# Tuning a minibinder against a VapC toxin

The starting design was a helical minibinder of 64 residues that laid two helices against its target, a bacterial VapC family toxin from a type II toxin-antitoxin system.

Target sequence: MSLLLDTHAFAWFFLGTGLPRSVRELIEDYEAEIFVSAISAYEIALKYRLGLWPDAGPLVAEFDILTEQAHFQTLDVCAHHAIRAGLLATVHRDPFDRIIVAQAGAERLRIVSKDRQLGALGAEVVWV

Starting design: KKKRFRSAYEAMIRILYKYAKRTSDPEIKRRLIRIARRLAAALRRYGPDDEDTKKVARLLRELQ

Modelled complex:
């Protein structure tokens, strides 16, 4: 099973809070293949710099080490992901969510997200 | 069955320990220690006798 973590699911995995036990166990499943978008690294760094996420400092500083230790694969943002995100038929979704949804569609991934409304953008959303 | 994420939790706890030792802000230090304790609790699900769990317990004692 191939899963793309949204930004909050990724961060909460390492911060020890915010994930129900069932979601944490889904991410920890031996047979799961877990991806995290490079746009999530940008979103975390931005929110940390703006003071909106002060606990995220270690995530910003050690992103590569943490993803490597968790065996998460970083998914690059290609031009076709960005174009697909720009074309999504909604005017109120933030650009980070739009890129994550576009990447999931292009790469045929399910998204681990608390926001089930990502399904309206065409994503298959998992939150148990 | 053993989960492969022990090294990830242990790695994050070591990183939090490093940042907690560096900071002179007691509120930031307290928050980093709290996160480390949450992750240590998650790590214990894999076994209290595990060497990574024991190493983490020693690190957290050093922070208080």
């Amino acid at each position: 099973m191939s899963l793309l973590l949204d930004t909050h699911a990724f961060a909460w995995f390492f911060l020890g809070t915010g994930l129900p036990r069932s979601v944490r166990e889904l991410i920890e499943d031996y047979e799961a293949e877990i991806f995290v978008s490079a746009i999530s690294a940008y979103e975390i760094a931005l929110k940390y710099r703006l003071g909106l996420w002060p606990d995220a400092g270690p995530l910003v500083a050690e992103f590569d080490i943490l993803t490597e230790q968790a065996h998460f694969q970083t998914l690059d943002v290609c031009a076709h992901h960005a174009i697909r995100a720009g074309l999504l038929a909604t005017v109120h979704r933030d650009p980070f969510d739009r890129i994550i949804v576009a990447q999931a569609g292009a790469e045929r991934l399910r998204i681990v997200s608390k926001d089930r409304q990502l399904g309206a953008l065409g994503a298959e959303v998992v939150w148990v | 069955k053993k989960k492969r994420f022990r090294s990830a939790y242990e790695a994050m706890i070591r990183i939090l320990y490093k940042y907690a030792k560096r900071t002179s802000d007691p509120e930031i230090k307290r928050r980093l220690i709290r996160i480390a304790r949450r992750l240590a609790a998650a790590l214990r699900r894999y076994g209290p006798d595990d060497e990574d769990t024991k190493k983490v317990a020693r690190l957290l004692r050093e922070l208080q």

All structures and binding effects here were computed rather than measured, so they may be mistaken.

The binder's first helix set F5, Y9, M12 and I15 against a hydrophobic surface that included target F13, F14, P58 and L66. Its second helix ran along target residues F14 to T17, using I35, R38 and L39. Salt bridges tied binder K18, R31 and R45 to target E62, D55 and E28, respectively.

Each step made one swap in the working design, meaning the best binder so far, and was judged against it.

## Step 1: A11T

A11, in the binder's first helix, rested against target Q69. Swapping it for threonine left computed binding essentially unchanged. T11 met the same glutamine, and its hydroxyl apparently found nothing useful to do, so the working design kept alanine.

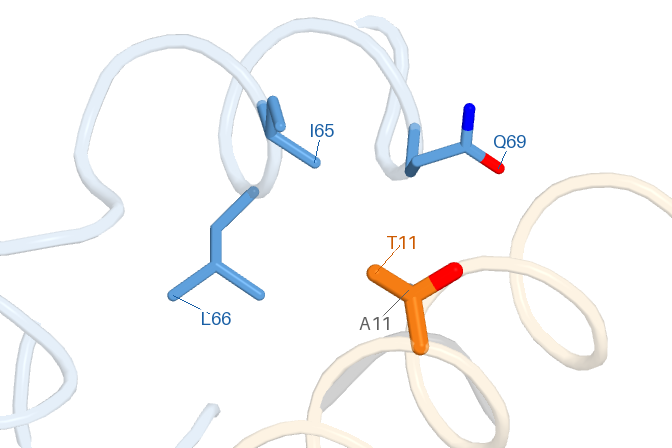
A11T, with the old side chain in gray, the new one in orange, and target I65, L66 and Q69 in blue. These views use one predicted model apiece and draw its polar contacts as dashes; some don't hold up in repeat predictions, and the text doesn't count them.

## Step 2: A42Y

In the binder's second helix, A42 had no lasting contact with the target. With tyrosine there, computed binding went up, and A42Y entered the working design.

Y42 reached target G16 and R24, although binder A8 lost touch with target Q69. A flat ring can lie against both an exposed glycine backbone and an arginine side chain, so it probably filled space that alanine had left open.

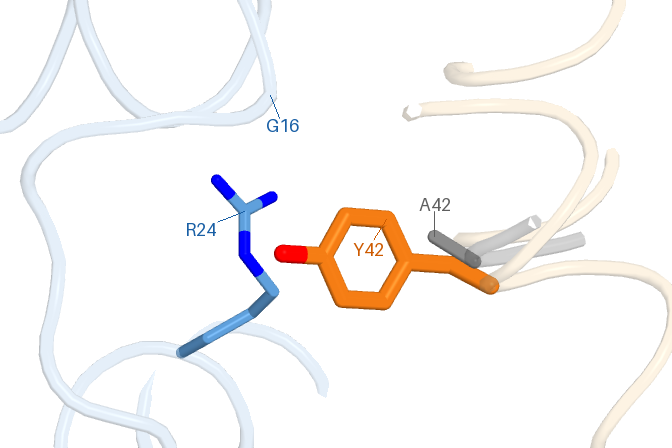
A42Y beside target G16 and R24.

## Step 3: K1R

K1, at the binder's amino terminus, only grazed target Y30. The arginine version ranked about level and was not adopted. R1 lay more fully against that tyrosine, but a contact from a presumably mobile chain end may be worth little.

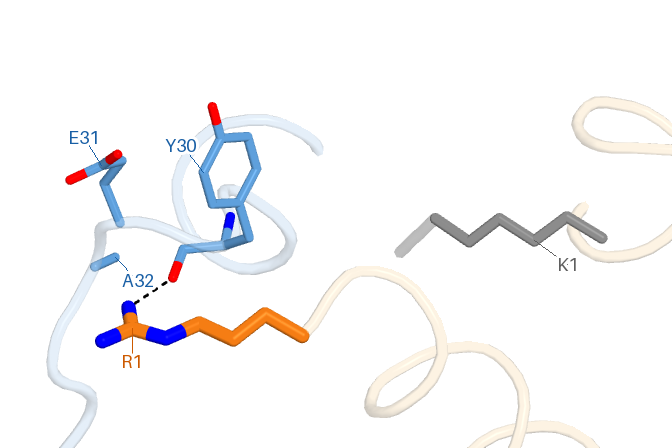
K1R near target Y30, E31 and A32, with the old binder overlaid on the new pose.

## Step 4: R38F

From the binder's second helix, R38 lay along target G16 and T17 and hydrogen-bonded to the backbone of target L15. Phenylalanine was predicted to impair binding severely, so arginine stayed.

F38 retained only the G16 contact, and neighboring binder L39 came away from target F14. Phenylalanine has no donor to offer a backbone carbonyl, which likely made it a poor partner for this stretch of the target.

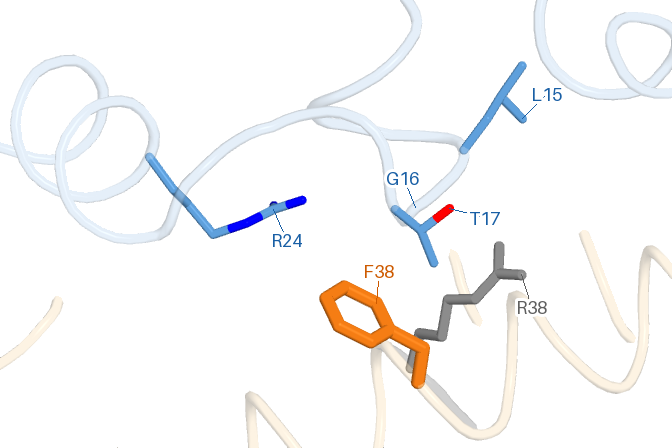
R38F with target L15, G16, T17 and R24.

## Step 5: F5M

In the working design, F5 of the first helix leaned on target E28. Methionine made no appreciable difference to computed binding and was set aside. M5 touched target F13 and A70 as well as E28, just as phenylalanine had in the starting design. Either hydrophobic side chain seemed adequate here.

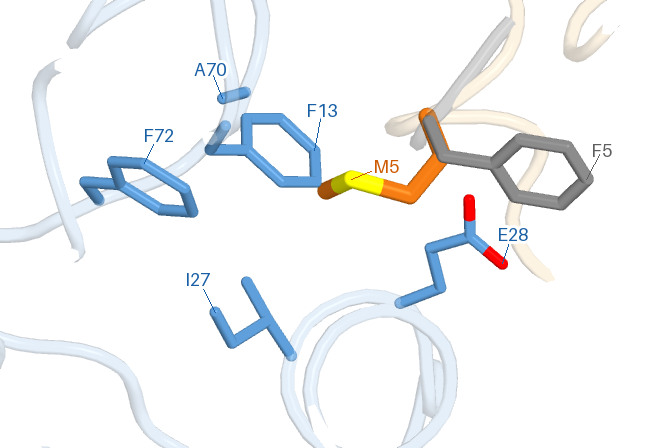
F5M among target F13, I27, E28, A70 and F72.

## Step 6: M12F

M12 pointed from the middle of the binder's first helix toward target F14 and L66. With phenylalanine in its place the design ranked much the same, and methionine was retained.

F12 added target P58 and L59 to those partners. However, binder I15 lost target P58, and binder Y9 lost its hydrogen bond to target E28. The hydrophobic patch appeared to accept the ring, with gains and losses perhaps cancelling.

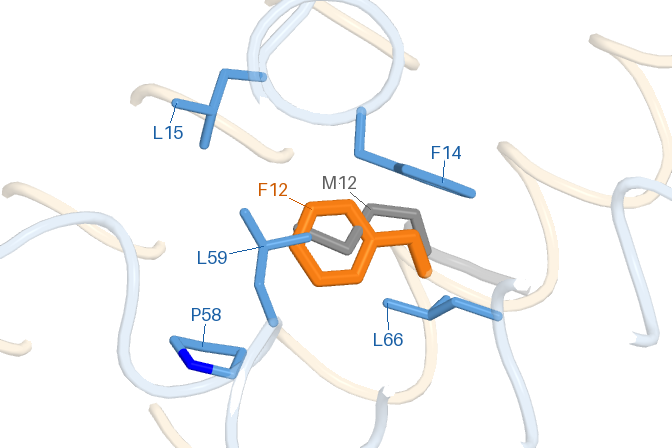
M12F facing target F14, L15, P58, L59 and L66.

## Step 7: A8I

The methyl group of A8, in the binder's first helix, sat against target A70. Computed binding dropped sharply with isoleucine, and the swap was discarded.

I8 touched target F13 and F14 in addition to A70, while binder I15 lost target P58. More contacts need not mean a better fit: the branched side chain may have wedged into a spot where the helix needed to lie close.

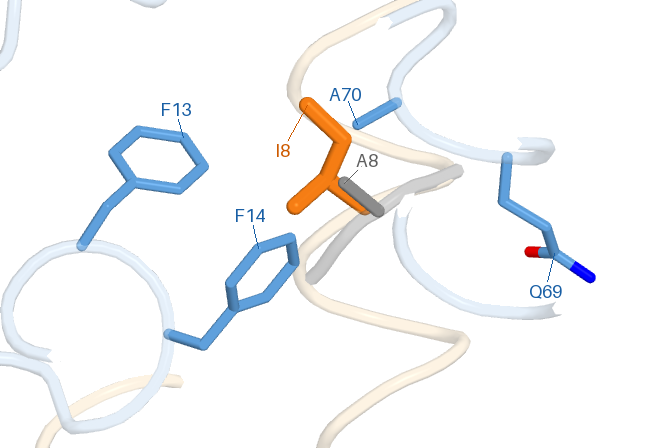
A8I next to target F13, F14, Q69 and A70.

## Step 8: R38S

This swap shortened binder R38, which bonded to the target's L15 backbone and covered its G16 and T17, to serine. The design ranked worse and was dropped.

S38 held no stable contact, and binder I35 and L39 lost target D55 and F14, respectively. Serine can donate a hydrogen bond but was probably too short. Together with R38F, this suggested that the position needed both reach and a donor.

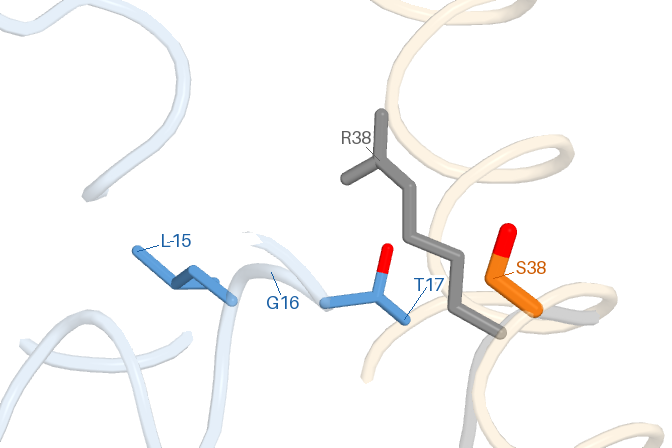
R38S alongside target L15, G16 and T17.

## Step 9: A8F

Binder A8, still tucked against target A70, was next replaced by phenylalanine. This ranked far worse, leaving alanine in place.

The ring met target F13, F14, Q69 and A70, but binder Y9 lost target F13 and binder I15 again lost target P58. Since branched and aromatic replacements both fared badly, excess size was the likeliest shared cause.

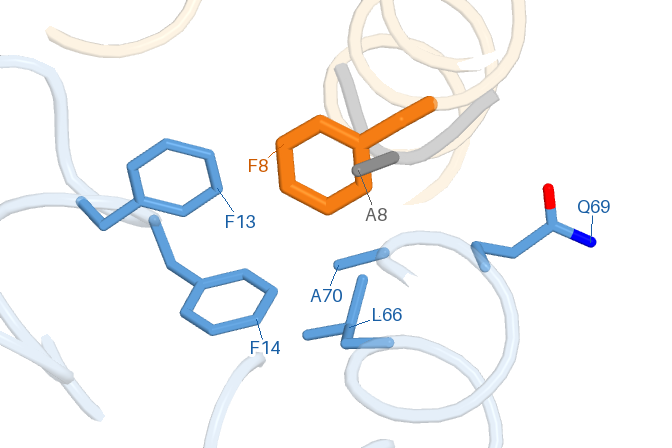
A8F amid target F13, F14, L66, Q69 and A70.

## Step 10: R4T

Near the start of the binder's first helix, R4 hydrogen-bonded to the backbone of target I27, D29 and A32 and lay against target A70 and H71. Computed binding went down with threonine, so R4 remained.

T4 merely brushed target Q69 and H71. Arginine's long arm ends in a group that can engage several carbonyls at once, and losing that network probably outweighed the new packing by binder F5 and A8.

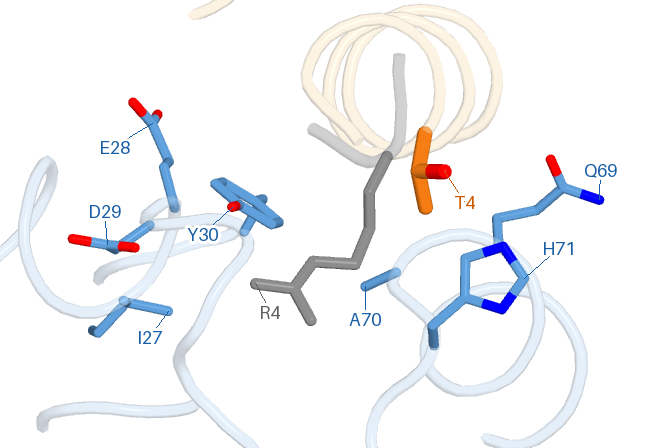
R4T with target I27, E28, D29, Y30, Q69, A70 and H71.

## Step 11: I15Y

I15, in the binder's first helix, nestled among target P58, E62 and L66. The swap to tyrosine was predicted to impair binding and was not kept. Y15 touched only E62, giving up both hydrophobic partners. Its long, rigid ring presumably could not settle where the compact isoleucine had.

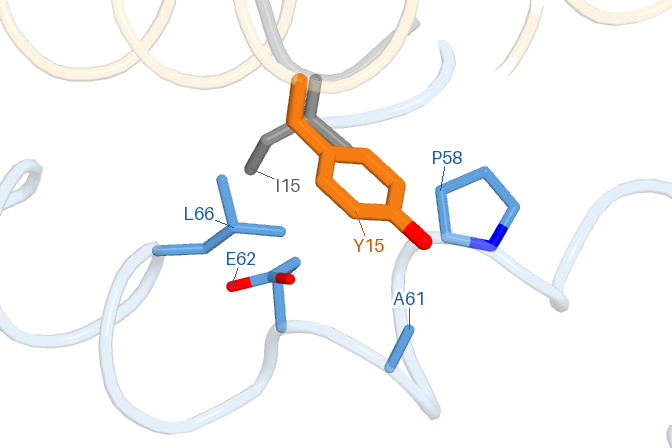
I15Y opposite target P58, A61, E62 and L66.

## Step 12: L39A

L39 gave the binder's second helix a hydrophobic contact with target F14. Trimming it to alanine sent computed binding steeply down, and leucine was kept.

A39 had no persistent partner. Binder Y9 also lost target F13, and binder I35 lost target D55, while binder Y19 picked up target Y48 and G57. Removing the leucine likely left a gap and let the binder shift.

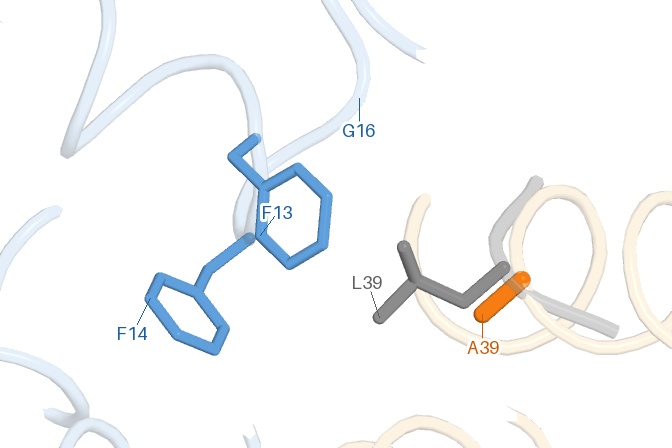
L39A near target F13, F14 and G16.

## Step 13: D52T

D52 lay in the binder's third helix and made no sustained contact with the target. Threonine was predicted to improve binding greatly, and D52T joined A42Y in the working design.

T52 had no steady target partner either. Elsewhere, binder R4 gained a hydrogen bond to the backbone of target Y30 and left target H71, while binder I15 left target P58. These small shifts did not explain so large a gain. An effect on the binder's own fold or charge was possible, but untested.

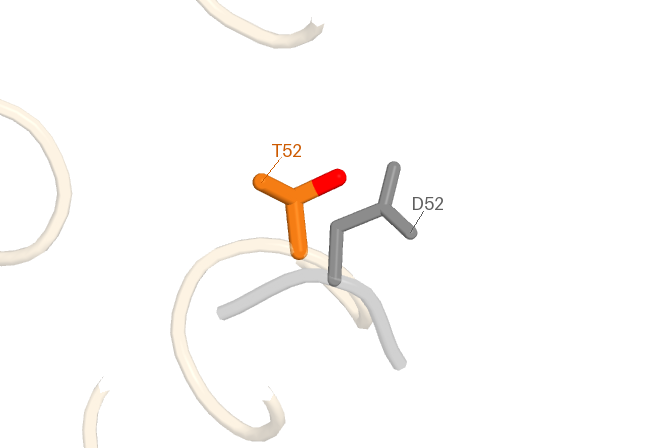
D52T, with no target residue near enough to be drawn.

## Step 14: Y19Q

Y19, late in the binder's first helix, touched target A61 and hydrogen-bonded to target E62. Computed binding held steady with glutamine, and the swap was not carried forward. Q19 rested on target P58 instead, suggesting that the tyrosine's particular contacts were replaceable.

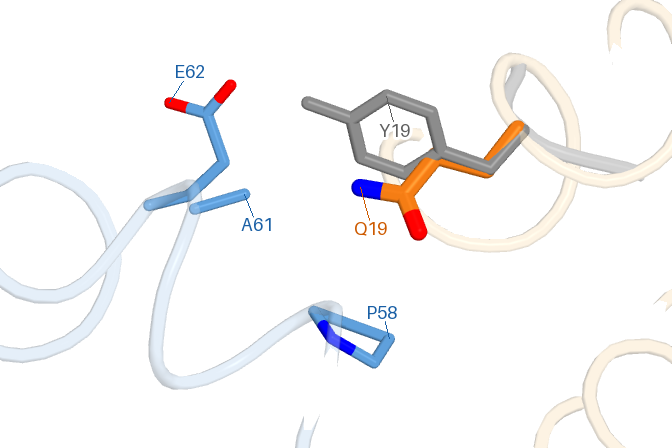
Y19Q beside target P58, A61 and E62.

## Step 15: L39V

Binder L39, the second helix's link to target F14, was changed to valine. The result ranked worse, so leucine again stayed.

V39 contacted target L15 rather than F14, and binder R4 lost its bond to the backbone of target A32. Valine is hydrophobic but shorter than leucine. Like alanine, it apparently lacked the reach for the F14 ring.

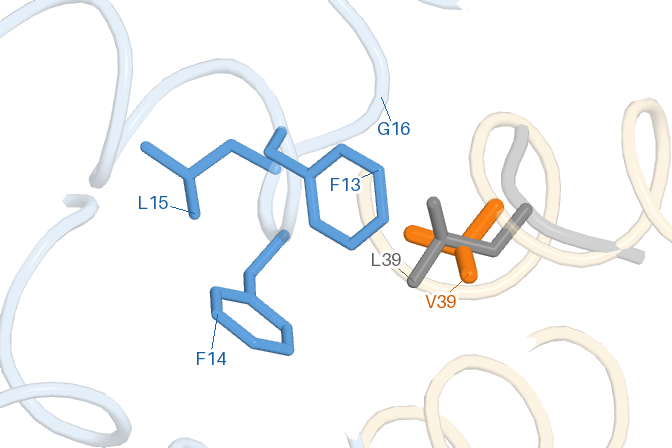
L39V with target F13, F14, L15 and G16.

## Step 16: Y42H

By now, binder Y42 lay against target R24 and hydrogen-bonded to target E28. Histidine ranked on a par with it, and the working design kept tyrosine.

H42 rested against target G16 and R24, hydrogen-bonding to the G16 backbone and to R24. Both rings reached R24, which hinted that covering this spot mattered more than any particular hydrogen bond.

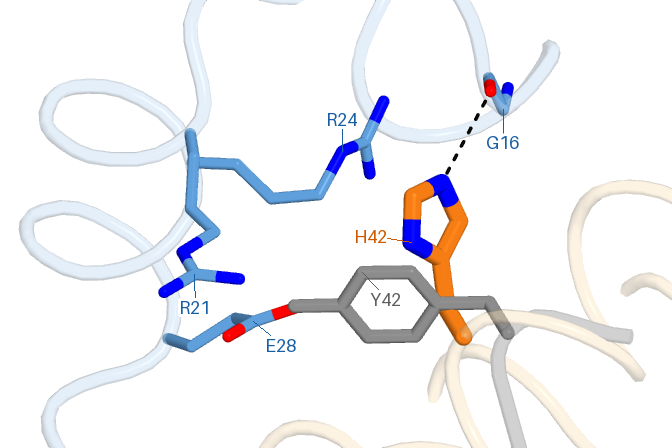
Y42H among target G16, R21, R24 and E28.

## Step 17: L16I

L16, in the binder's first helix, pressed against target P58. Its isomer isoleucine had little effect on computed binding and was passed over. I16 only skimmed the proline, but binder I15 regained contact with it, possibly making up the difference.

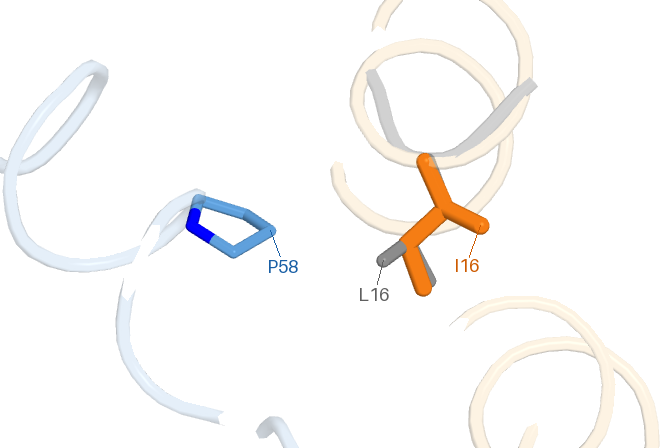
L16I next to target P58.

## Step 18: M12W

Binder M12, then in contact with target F14, P58 and L66, was enlarged to tryptophan. Computed binding fell a long way, and the swap was rejected.

W12 kept target F14 and L66, left P58 and spread onto target F13 and A70, which binder Y9 and A8, respectively, no longer touched. As phenylalanine had been tolerated, the likely problem was the bulk of the double ring displacing its neighbors.

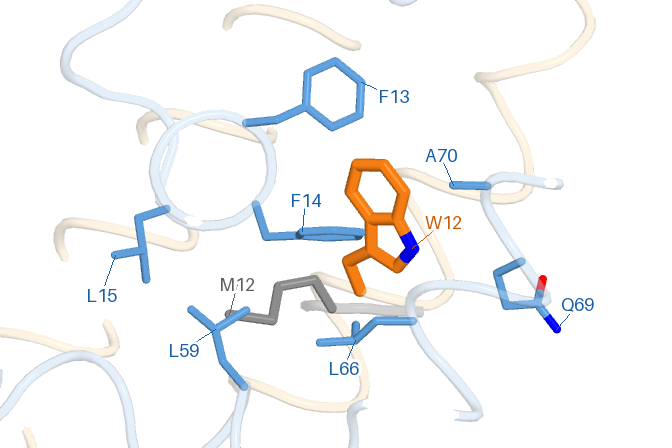
M12W amid target F13, F14, L15, L59, L66, Q69 and A70.

## The resulting design

The best design overall carried A42Y+D52T. It ranked far better than the start, and its interface was predicted with confidence.

Final sequence: KKKRFRSAYEAMIRILYKYAKRTSDPEIKRRLIRIARRLAAYLRRYGPDDETTKKVARLLRELQ

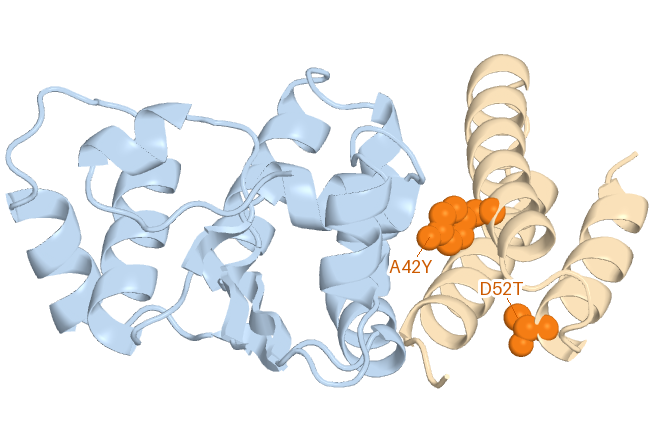
The whole final complex, with the target in pale blue, the binder in pale orange and the A42Y+D52T side chains as orange spheres.

## What this target wants from a binder

The predictions favored a closely fitted hydrophobic center against target F14, P58, L66 and A70. On the binder, that meant a small alanine at position 8, methionine or phenylalanine at 12, a compact isoleucine at 15, and leucine at 39 to reach target F14.

Around that center, they favored arginines at binder positions 4 and 38, long enough to hydrogen-bond to the target's backbone, and a polar ring, tyrosine or histidine, at 42 against target R24. Threonine was strongly preferred to aspartate at binder position 52, for reasons the contacts did not reveal. Binder positions 1, 5, 11, 16 and 19 each tolerated the one alternative tried.

The swaps to avoid, by these predictions, were those that added bulk at binder position 8, put tryptophan at 12 or tyrosine at 15, shortened L39, or removed the backbone-binding arginines R4 and R38.